# Learning what a nanobody needs to bind the Aeromonas adhesion domain protein

The target is an adhesion domain protein from Aeromonas.

Target sequence: MKKNILALTALMVLSATAHAELKDSENTLHINGKVVLDGCAFEDGTIEGKVLNLELGEVSLASVKKAPTDIFATIGGDSSTALVCPPGIASVKMAFTPAADSYKGDVLLNIKESAEGGAAGVGFKVKAALGADLTGVDWIDFSNPEIKQVSVSENGKVDMIFGANYALSDELSNSKPGDVEANLPFVLSYM

Starting nanobody, with both chains numbered sequentially: QVQLVESGGGLVQPGGSLRLSCAASGFTFSELYMNWYRQVPGQGLEWVTSIRTDGYPNYADSVKGRFTVSRDNPKSTVSLQMNSLKPEDTGVYYCMARPVTGVGLPHWGQGTQVTVSS

Predicted starting complex, target first:
């Protein structure tokens, strides 16, 4: 009886350790984010994802082989490229963000070059202005594009104008006529 | 054929005023982005002001508050009211028209002389 009581006590101690509580798993979901004000919008109400279409039309390859000295086509000078900024925005910056393989110096490369009917060795040069005209503005160097900045007027409007011309993207004896198309991403930032 | 003709230049004392006008012909004027530039002897062209097709103006900092640009689309004219004139405003003032979208070289007027001197 005394020996069995001790054995039962030992078994109860082992049973107590066998019934030791399973630990609760205490965990945390961390939730964070940011709520921001809208920036400026285009006059048509677009806030982001705006596509501006600058059509140059047809040109002879012989004309492209001459280095461009002037703008060939423009977009802007009306509401199509204008921003409306809410009160409290003091300035707008415009930064070009071309893909690393989409340019060679100051020439945007033709995305149609490998396509049927695409031109070879031809791309575009581009100029841009905020709140001013393009005369005297340098061609964008896509390897180190200048950030454009302007103060927002009391009326909350900021105008943009873009100009472009064709340019050779390669040493010229291998250029071919055809379709020429490029994309130039840009980011608008507000302060 | 297209043509821009400036008028209203002249000699004025410092602090005086002038009103320049630019008459456009041979355009669809309501589709033009209109500009004023000036040429100071021995310097490059300087942008002075622009006016959108809807009449919204932009000004260079050097003239803001003193100059007012306006347009009259039915009359195909752009005007530049120049107040509080300074000797550094002296130059040949050119009107320039630029299409708002598409292919088109800018068109320049012949210019009008503005001289601000005592």
């Amino acid at each position: 009886m005394k020996k069995n009581i001790l054995a039962l006590t030992a078994l109860m101690v082992l049973s107590a350790t066998a019934h030791a509580e399973l630990k609760d798993s205490e965990n945390t979901l961390h939730i964070n984010g940011k709520v921001v004000l809208d920036g400026c919008a285009f006059e048509d109400g677009t806030i982001e994802g705006k596509v501006l279409n600058l059509e140059l039309g047809e040109v002879s390859l012989a004309s492209v082989k001459k280095a461009p000295t002037d703008i060939f086509a423009t977009i802007g000078g009306d509401s199509s490229t204008a921003l409306v900024c809410p009160p409290g925005i003091a300035s707008v910056k415009m930064a070009f963000t071309p893909a690393a393989d989409s340019y060679k110096g100051d020439v945007l490369l033709n995305i149609k070059e490998s396509a049927e009917g695409g031109a070879a060795g031809v791309g575009f040069k581009v100029k841009a202005a905020l709140g001013a005209d393009l005369t005297g503005v340098d061609w964008i160097d896509f390897s180190n594009p200048e950030i454009k900045q302007v103060s927002v007027s009391e009326n909350g409007k900021v105008d943009m104008i873009f100009g472009a011309n064709y340019a050779l993207s390669d040493e010229l004896s291998n250029s071919k006529p055809g379709d020429v198309e490029a994309n130039l991403p840009f980011v608008l930032s507000y302060m | 054929q297209v043509q821009l003709v400036e008028s209203g230049g002249g000699l004025v004392q410092p602090g005086g005023s002038l009103r320049l006008s630019c008459a456009a012909s041979g355009f669809t004027f309501s589709e033009l982005y209109m500009n004023w530039y000036r040429q100071v002897p021995g310097q490059g062209l300087e942008w002075v002001t622009s006016i959108r097709t809807d009449g919204y103006p932009n000004y260079a900092d050097s003239v803001k508050g003193r100059f007012t640009v306006s347009r009259d689309n039915p009359k195909s004219t752009v005007s530049l009211q120049m107040n509080s004139l300074k000797p550094e405003d002296t130059g040949v003032y050119y009107c320039m028209a630029r299409p708002v979208t598409g292919v088109g070289l800018p068109h320049w007027g012949q210019g009008t002389q503005v001289t601000v001197s005592s």

Every structure here is a model, and every verdict on binding is computed from the modelled interface rather than measured.

## 1. V103K

The first change is V103K in CDR3, and its predicted binding is lower than that of the starting design, which stays the reference. V103 sits against the target's L56, F72 and A73, a largely nonpolar patch. The model gives K103 no dependable position. A likely reason is that a charged lysine is poorly suited to surroundings that valine's small, greasy side chain matches well.

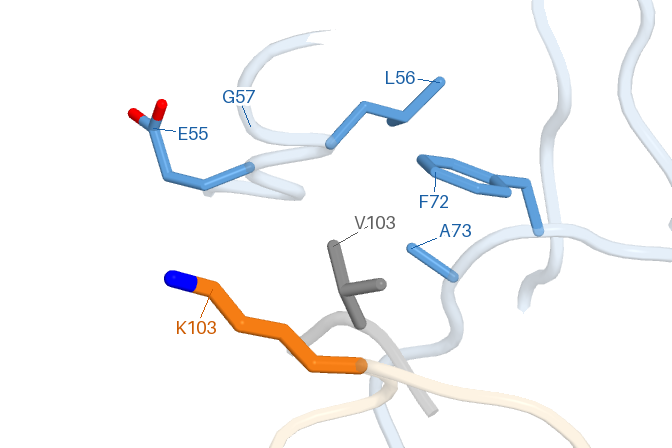
V103K laid onto the earlier pose, with the old side chain in gray, the new one in orange and target residues including L56, F72 and A73 in blue. These views use one predicted model apiece and draw its polar contacts as dashes; a bond that most other predictions lack is treated as absent in the text.

## 2. Y56S

This round makes the change Y56S in CDR2, and the result is a poorer predicted binder; the starting design remains the reference. Y56 hydrogen-bonds to the target's S153 and lies against N155 and K157. S56 has no well-defined placement in the model. Serine keeps a hydroxyl but loses the aromatic ring and much of the reach, which probably costs the contacts with N155 and K157.

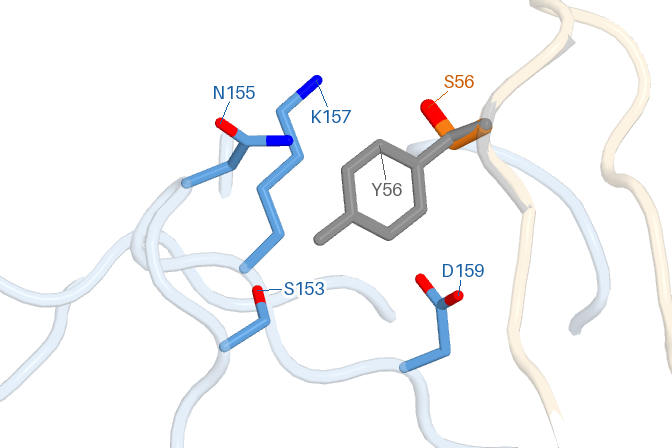
Y56S laid onto the earlier pose, near target residues S153, N155 and K157.

## 3. T101Q

With T101Q, in CDR3, the modelled interface improves, and this design becomes the new reference. T101 has only marginal contact with the target's T74 and I75. Q101 rests against I75, and its side chain hydrogen-bonds to the backbone of the target's N53. Nearby, V100 gains contact with G76 while V103 loses A73. The longer, polar glutamine plausibly helps by reaching a partner that threonine does not.

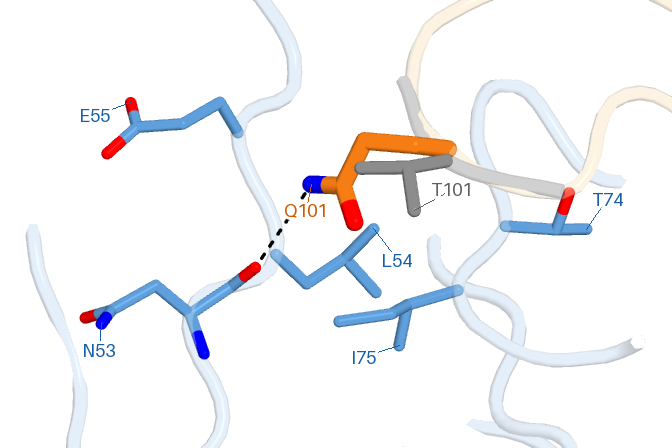
T101Q beside target residues N53, T74 and I75.

## 4. N58Y

Changing N58Y in CDR2 reduces predicted binding, so the T101Q design stays the reference. N58 hydrogen-bonds to the target's D159. Y58 instead bonds to that residue's backbone and lies against V158 and D159, while the binder's R52 loses its salt bridge with D159. The extra aromatic contact apparently does not make up for weaker polar ties to this acidic residue.

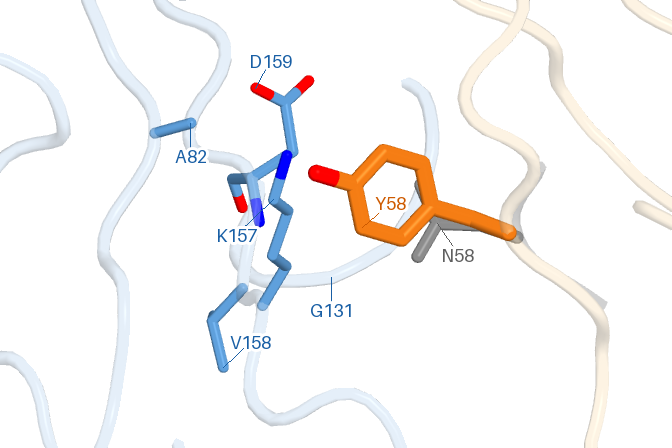
N58Y near target residues K157, V158 and D159.

## 5. D54Q and N58Y

Here N58Y returns alongside a second CDR2 change, D54Q. Predicted affinity is far lower than the reference's, and the T101Q design is kept. D54 has no lasting contact with the target in the reference, whereas N58 holds its hydrogen bond to D159. Neither new side chain is placed with confidence. N58Y alone is already unfavourable, but the drop is larger here, and this round cannot say how much D54Q adds.

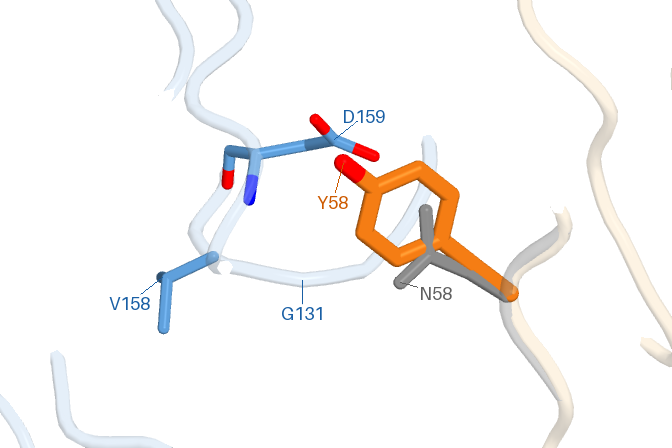
The N58Y part of the double change laid onto the earlier pose, with target residues G131, V158 and D159.

## 6. V103E and G104L

Two neighbours in CDR3 change together, V103E and G104L, and the modelled interface deteriorates badly; the reference does not move. V103 lies against the target's L56 and F72, and G104 pairs backbone to backbone with F72. Neither replacement has a trustworthy position. As with lysine in round 1, a charge at 103 probably suits this nonpolar patch poorly, though the share owed to G104L is unknown.

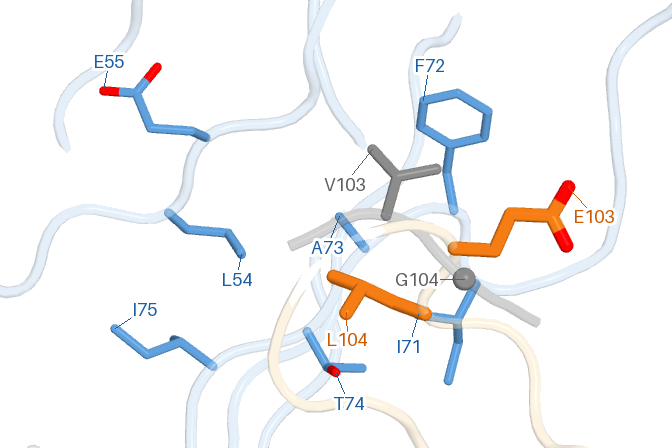
V103E and G104L laid onto the earlier pose, around target residues F72, A73 and T74.

## 7. D54Q

D54Q is now tried by itself, and it is a much poorer predicted binder than the reference, which still carries only T101Q. D54 makes no steady contact with the target, and Q54 is not confidently placed either. The contacts therefore do not explain so large a loss. What the round does show is that, in this background, D54Q is harmful in prediction without any help from N58Y.

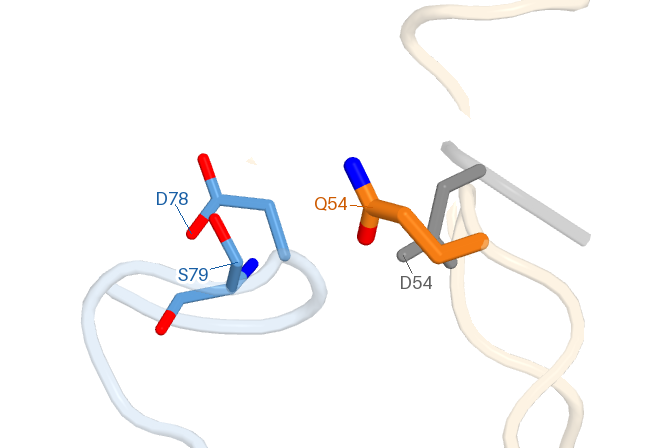
D54Q near target residues D78 and S79.

## 8. S50R

The change S50R, in CDR2, sharply reduces predicted binding, and the reference stands. S50 makes only slight contact with the target's D133. An arginine might be expected to pair with that acid, yet the model finds no reliable place for R50. Size is the likelier problem: a long side chain replaces a very small one.

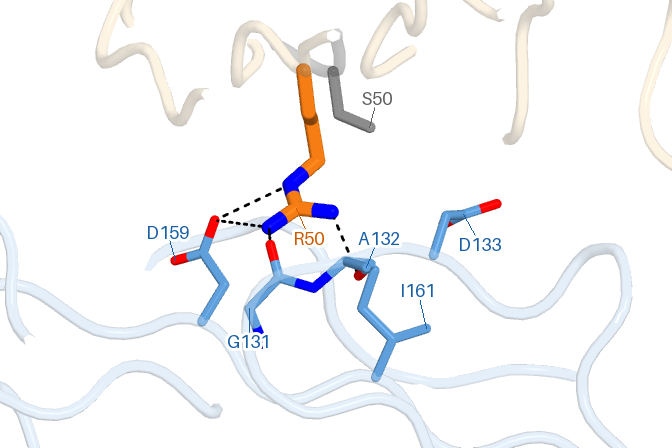
S50R near target residues A132, D133 and D159.

## 9. Y33R

For Y33R, in CDR1, predicted binding is essentially unchanged, so the T101Q design is retained. Y33 lies against the target's G77, D133 and I161. R33 keeps G77, adds a hydrogen bond to its backbone, and forms salt bridges with D133 and D159. Meanwhile Y37 gives up its bond to D133, and R52 its contact with G77. Arginine's charge suits the two acids, which may roughly balance the loss of the aromatic ring.

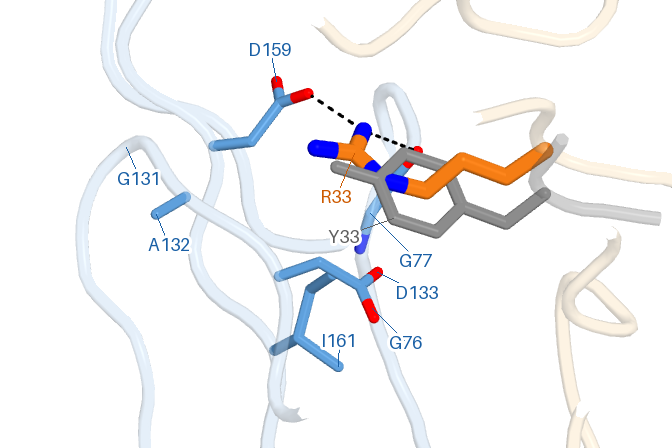
Y33R among target residues G77, D133, D159 and I161.

## 10. R52W

R52W, in CDR2, gives a far poorer predicted binder, and the reference is unchanged. R52 forms salt bridges with the target's E43 and D159 and touches G77 and D78, although the target's K157 is an unfavourable positive neighbour. W52 cannot be placed with confidence. A bulky, mostly nonpolar tryptophan is probably a poor match for such a polar, acidic neighbourhood.

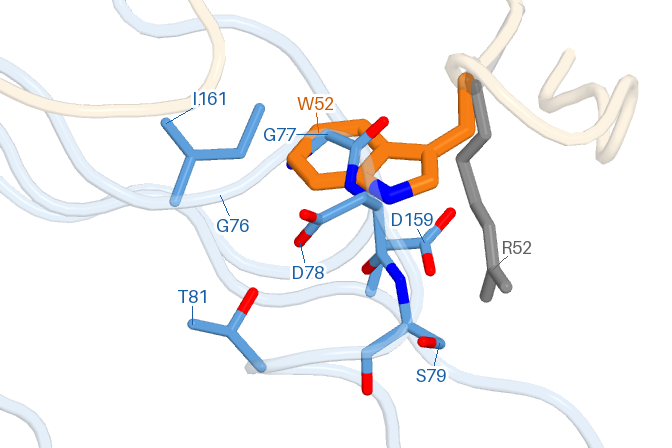
R52W laid onto the earlier pose, near target residues G77, D78 and D159.

## 11. R52S and D54Q

This round pairs R52S with D54Q, both in CDR2. Predicted affinity is far higher, and the pair joins T101Q in the new reference. S52 gives up both salt bridges and keeps only light contact with G77 and D159. Q54 now hydrogen-bonds to the target's E43 and to the backbone of S79. Y33 gains a bond to the backbone of A132 and Y56 one to K157, while Q101 loses its bond to N53. Glutamine, being neutral, can approach E43 without aspartate's repulsion. D54Q alone fared badly, so the gain belongs to the pair; R52S has not been tested by itself.

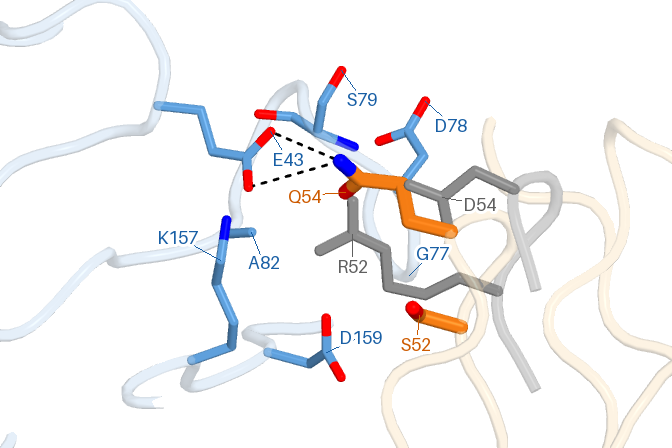
R52S and D54Q near target residues E43, S79 and D159.

## 12. G104R

G104R, in CDR3, leaves the modelled interface much worse than the new reference, which is kept. G104 pairs backbone to backbone with the target's F72, and R104 has no dependable position. The likely difficulty is bulk: arginine puts a long side chain where glycine has none, right beside a close backbone contact.

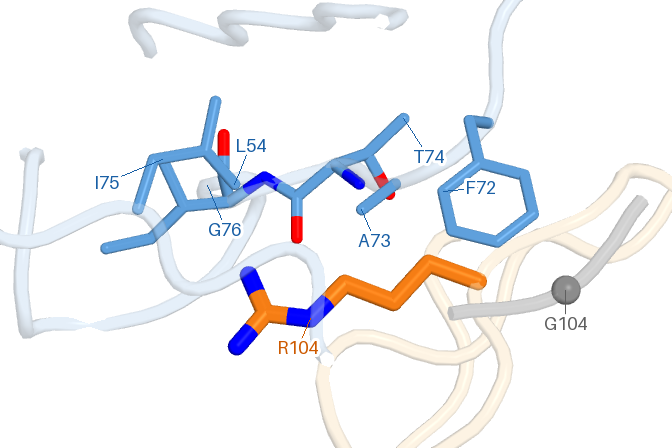
G104R laid onto the earlier pose, near target residues F72, A73 and T74.

## 13. Y56E and P99S

Y56E in CDR2 is combined with P99S in CDR3, and predicted binding falls steeply; the reference holds. Y56 contacts the target's N155 and K157 and hydrogen-bonds to the lysine, while the backbone of P99 bonds to T74. Neither new residue is modelled with confidence. Glutamate's charge could in principle suit K157, but like serine in round 2 it lacks tyrosine's ring. The two effects cannot be separated.

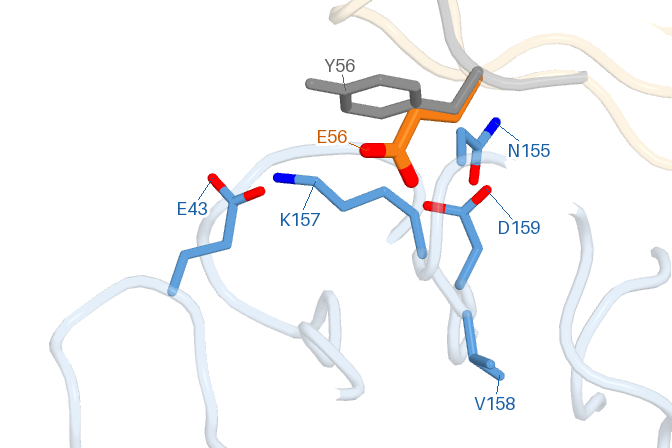
The Y56E part of the double change laid onto the earlier pose, near target residues E43, N155 and K157.

## 14. Y33N and S52G

With Y33N in CDR1 and S52G in CDR2, the design becomes a far poorer predicted binder, and the reference remains in place. Y33 touches the target's G77, D133 and I161 and bonds to the backbone of A132; S52 contributes little. Neither replacement settles into a confident position. Asparagine is probably too short to span what tyrosine covers, although S52G may share the blame.

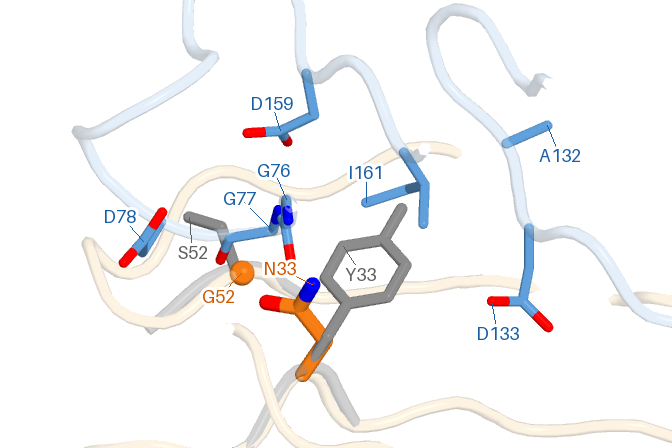
Y33N and S52G laid onto the earlier pose, near target residues G77, A132, D133 and I161.

## 15. N58H

N58H, in CDR2, improves predicted binding and is carried forward with the earlier changes as the new reference. N58 touches the target's G131 and hydrogen-bonds to D159. H58 keeps both and adds contact with V158 and with D159 itself. Y56 shifts too, gaining E43 and A82 but losing its bond to K157. Histidine seems to suit the site by offering a ring while preserving the polar link to D159, which tyrosine in round 4 did not.

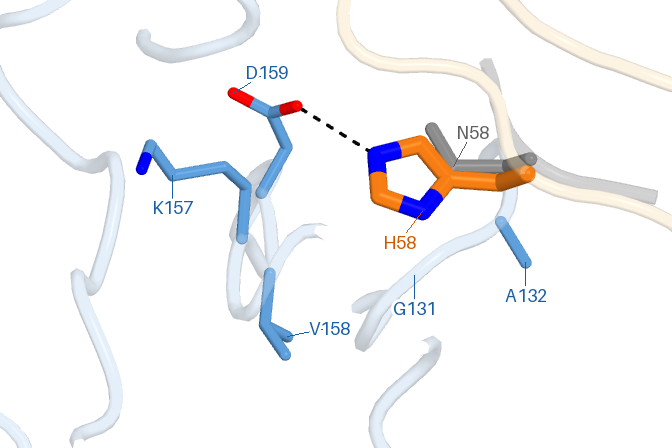
N58H near target residues G131, V158 and D159.

## 16. G102L

The change G102L, in CDR3, lowers predicted affinity drastically, and the N58H design stays the reference. G102 pairs backbone to backbone with the target's T74, whereas L102 has no steady contact. The damage spreads: P99 loses its backbone bond to T74, and R98 its contact there. Leucine's bulk probably disturbs this close backbone pairing.

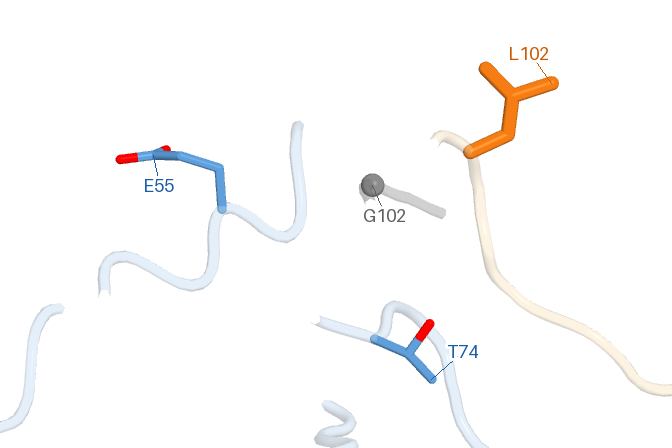
G102L near target residues E55 and T74.

## 17. R98Y

R98Y, also in CDR3, makes the modelled interface far worse, so the reference is again kept. R98 forms a salt bridge with the target's D133, bonds to T135 and touches T74 and L134. Y98 still bonds to D133 and contacts T74, but the salt bridge and the T135 bond are gone, as is G104's backbone pairing with F72. A neutral tyrosine cannot replace arginine's charge opposite an acid, which is the likeliest reason.

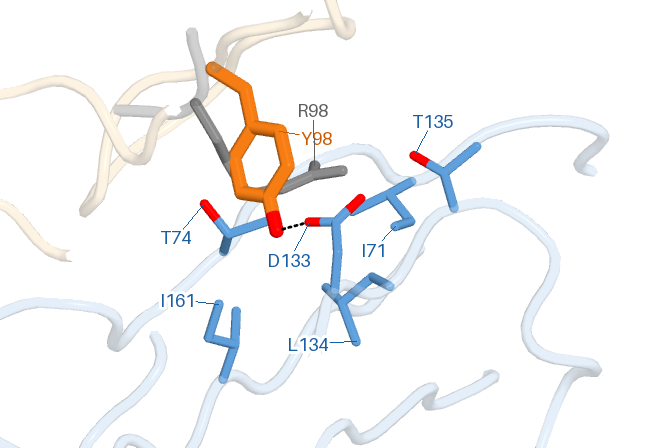
R98Y near target residues T74, D133, L134 and T135.

## The best design

The best predicted binder is the design from round 15, which carries R52S, D54Q, N58H and T101Q. Its predicted binding is far better than that of the starting nanobody.

Final sequence: QVQLVESGGGLVQPGGSLRLSCAASGFTFSELYMNWYRQVPGQGLEWVTSISTQGYPHYADSVKGRFTVSRDNPKSTVSLQMNSLKPEDTGVYYCMARPVQGVGLPHWGQGTQVTVSS

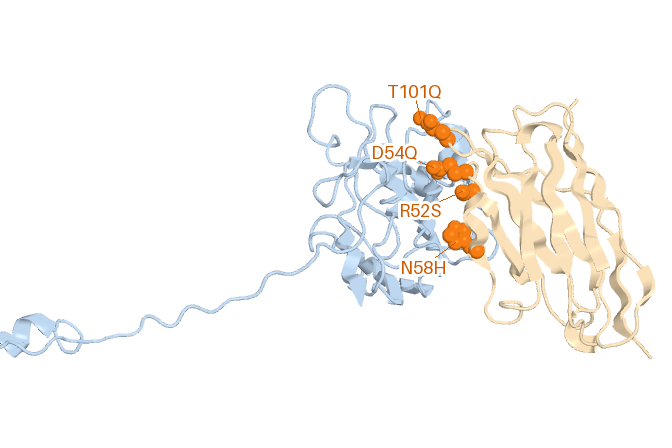
The whole final complex, with the target in pale blue, the binder in pale orange and the side chains that differ from the start as orange spheres.

## What this target wants from a binder

The predictions favour a CDR3 that lies close along the target's F72 to G76. Glycine looks best at 102 and 104, where the backbone pairs with T74 and F72 and every larger residue tried does badly, though leucine at 104 was tested only alongside V103E. Position 103 wants a small nonpolar side chain, not a charge. Position 98 wants arginine, facing D133. Glutamine at 101 helps when introduced, but its own contacts do not persist in the final model, so its lasting value is less certain.

In CDR2, position 56 favours tyrosine over serine, and probably over glutamate. Position 58 favours a side chain that keeps its hydrogen bond to D159 while adding contact, as histidine does. Positions 52 and 54 are best treated as a pair: serine with glutamine is strongly favoured, glutamine at 54 beside R52 is not, and tryptophan at 52 is to be avoided. Position 50 should stay small.

In CDR1, position 33 needs reach: tyrosine and arginine are predicted to do about equally well, while asparagine looks too short, with the doubt that it was tried only together with S52G.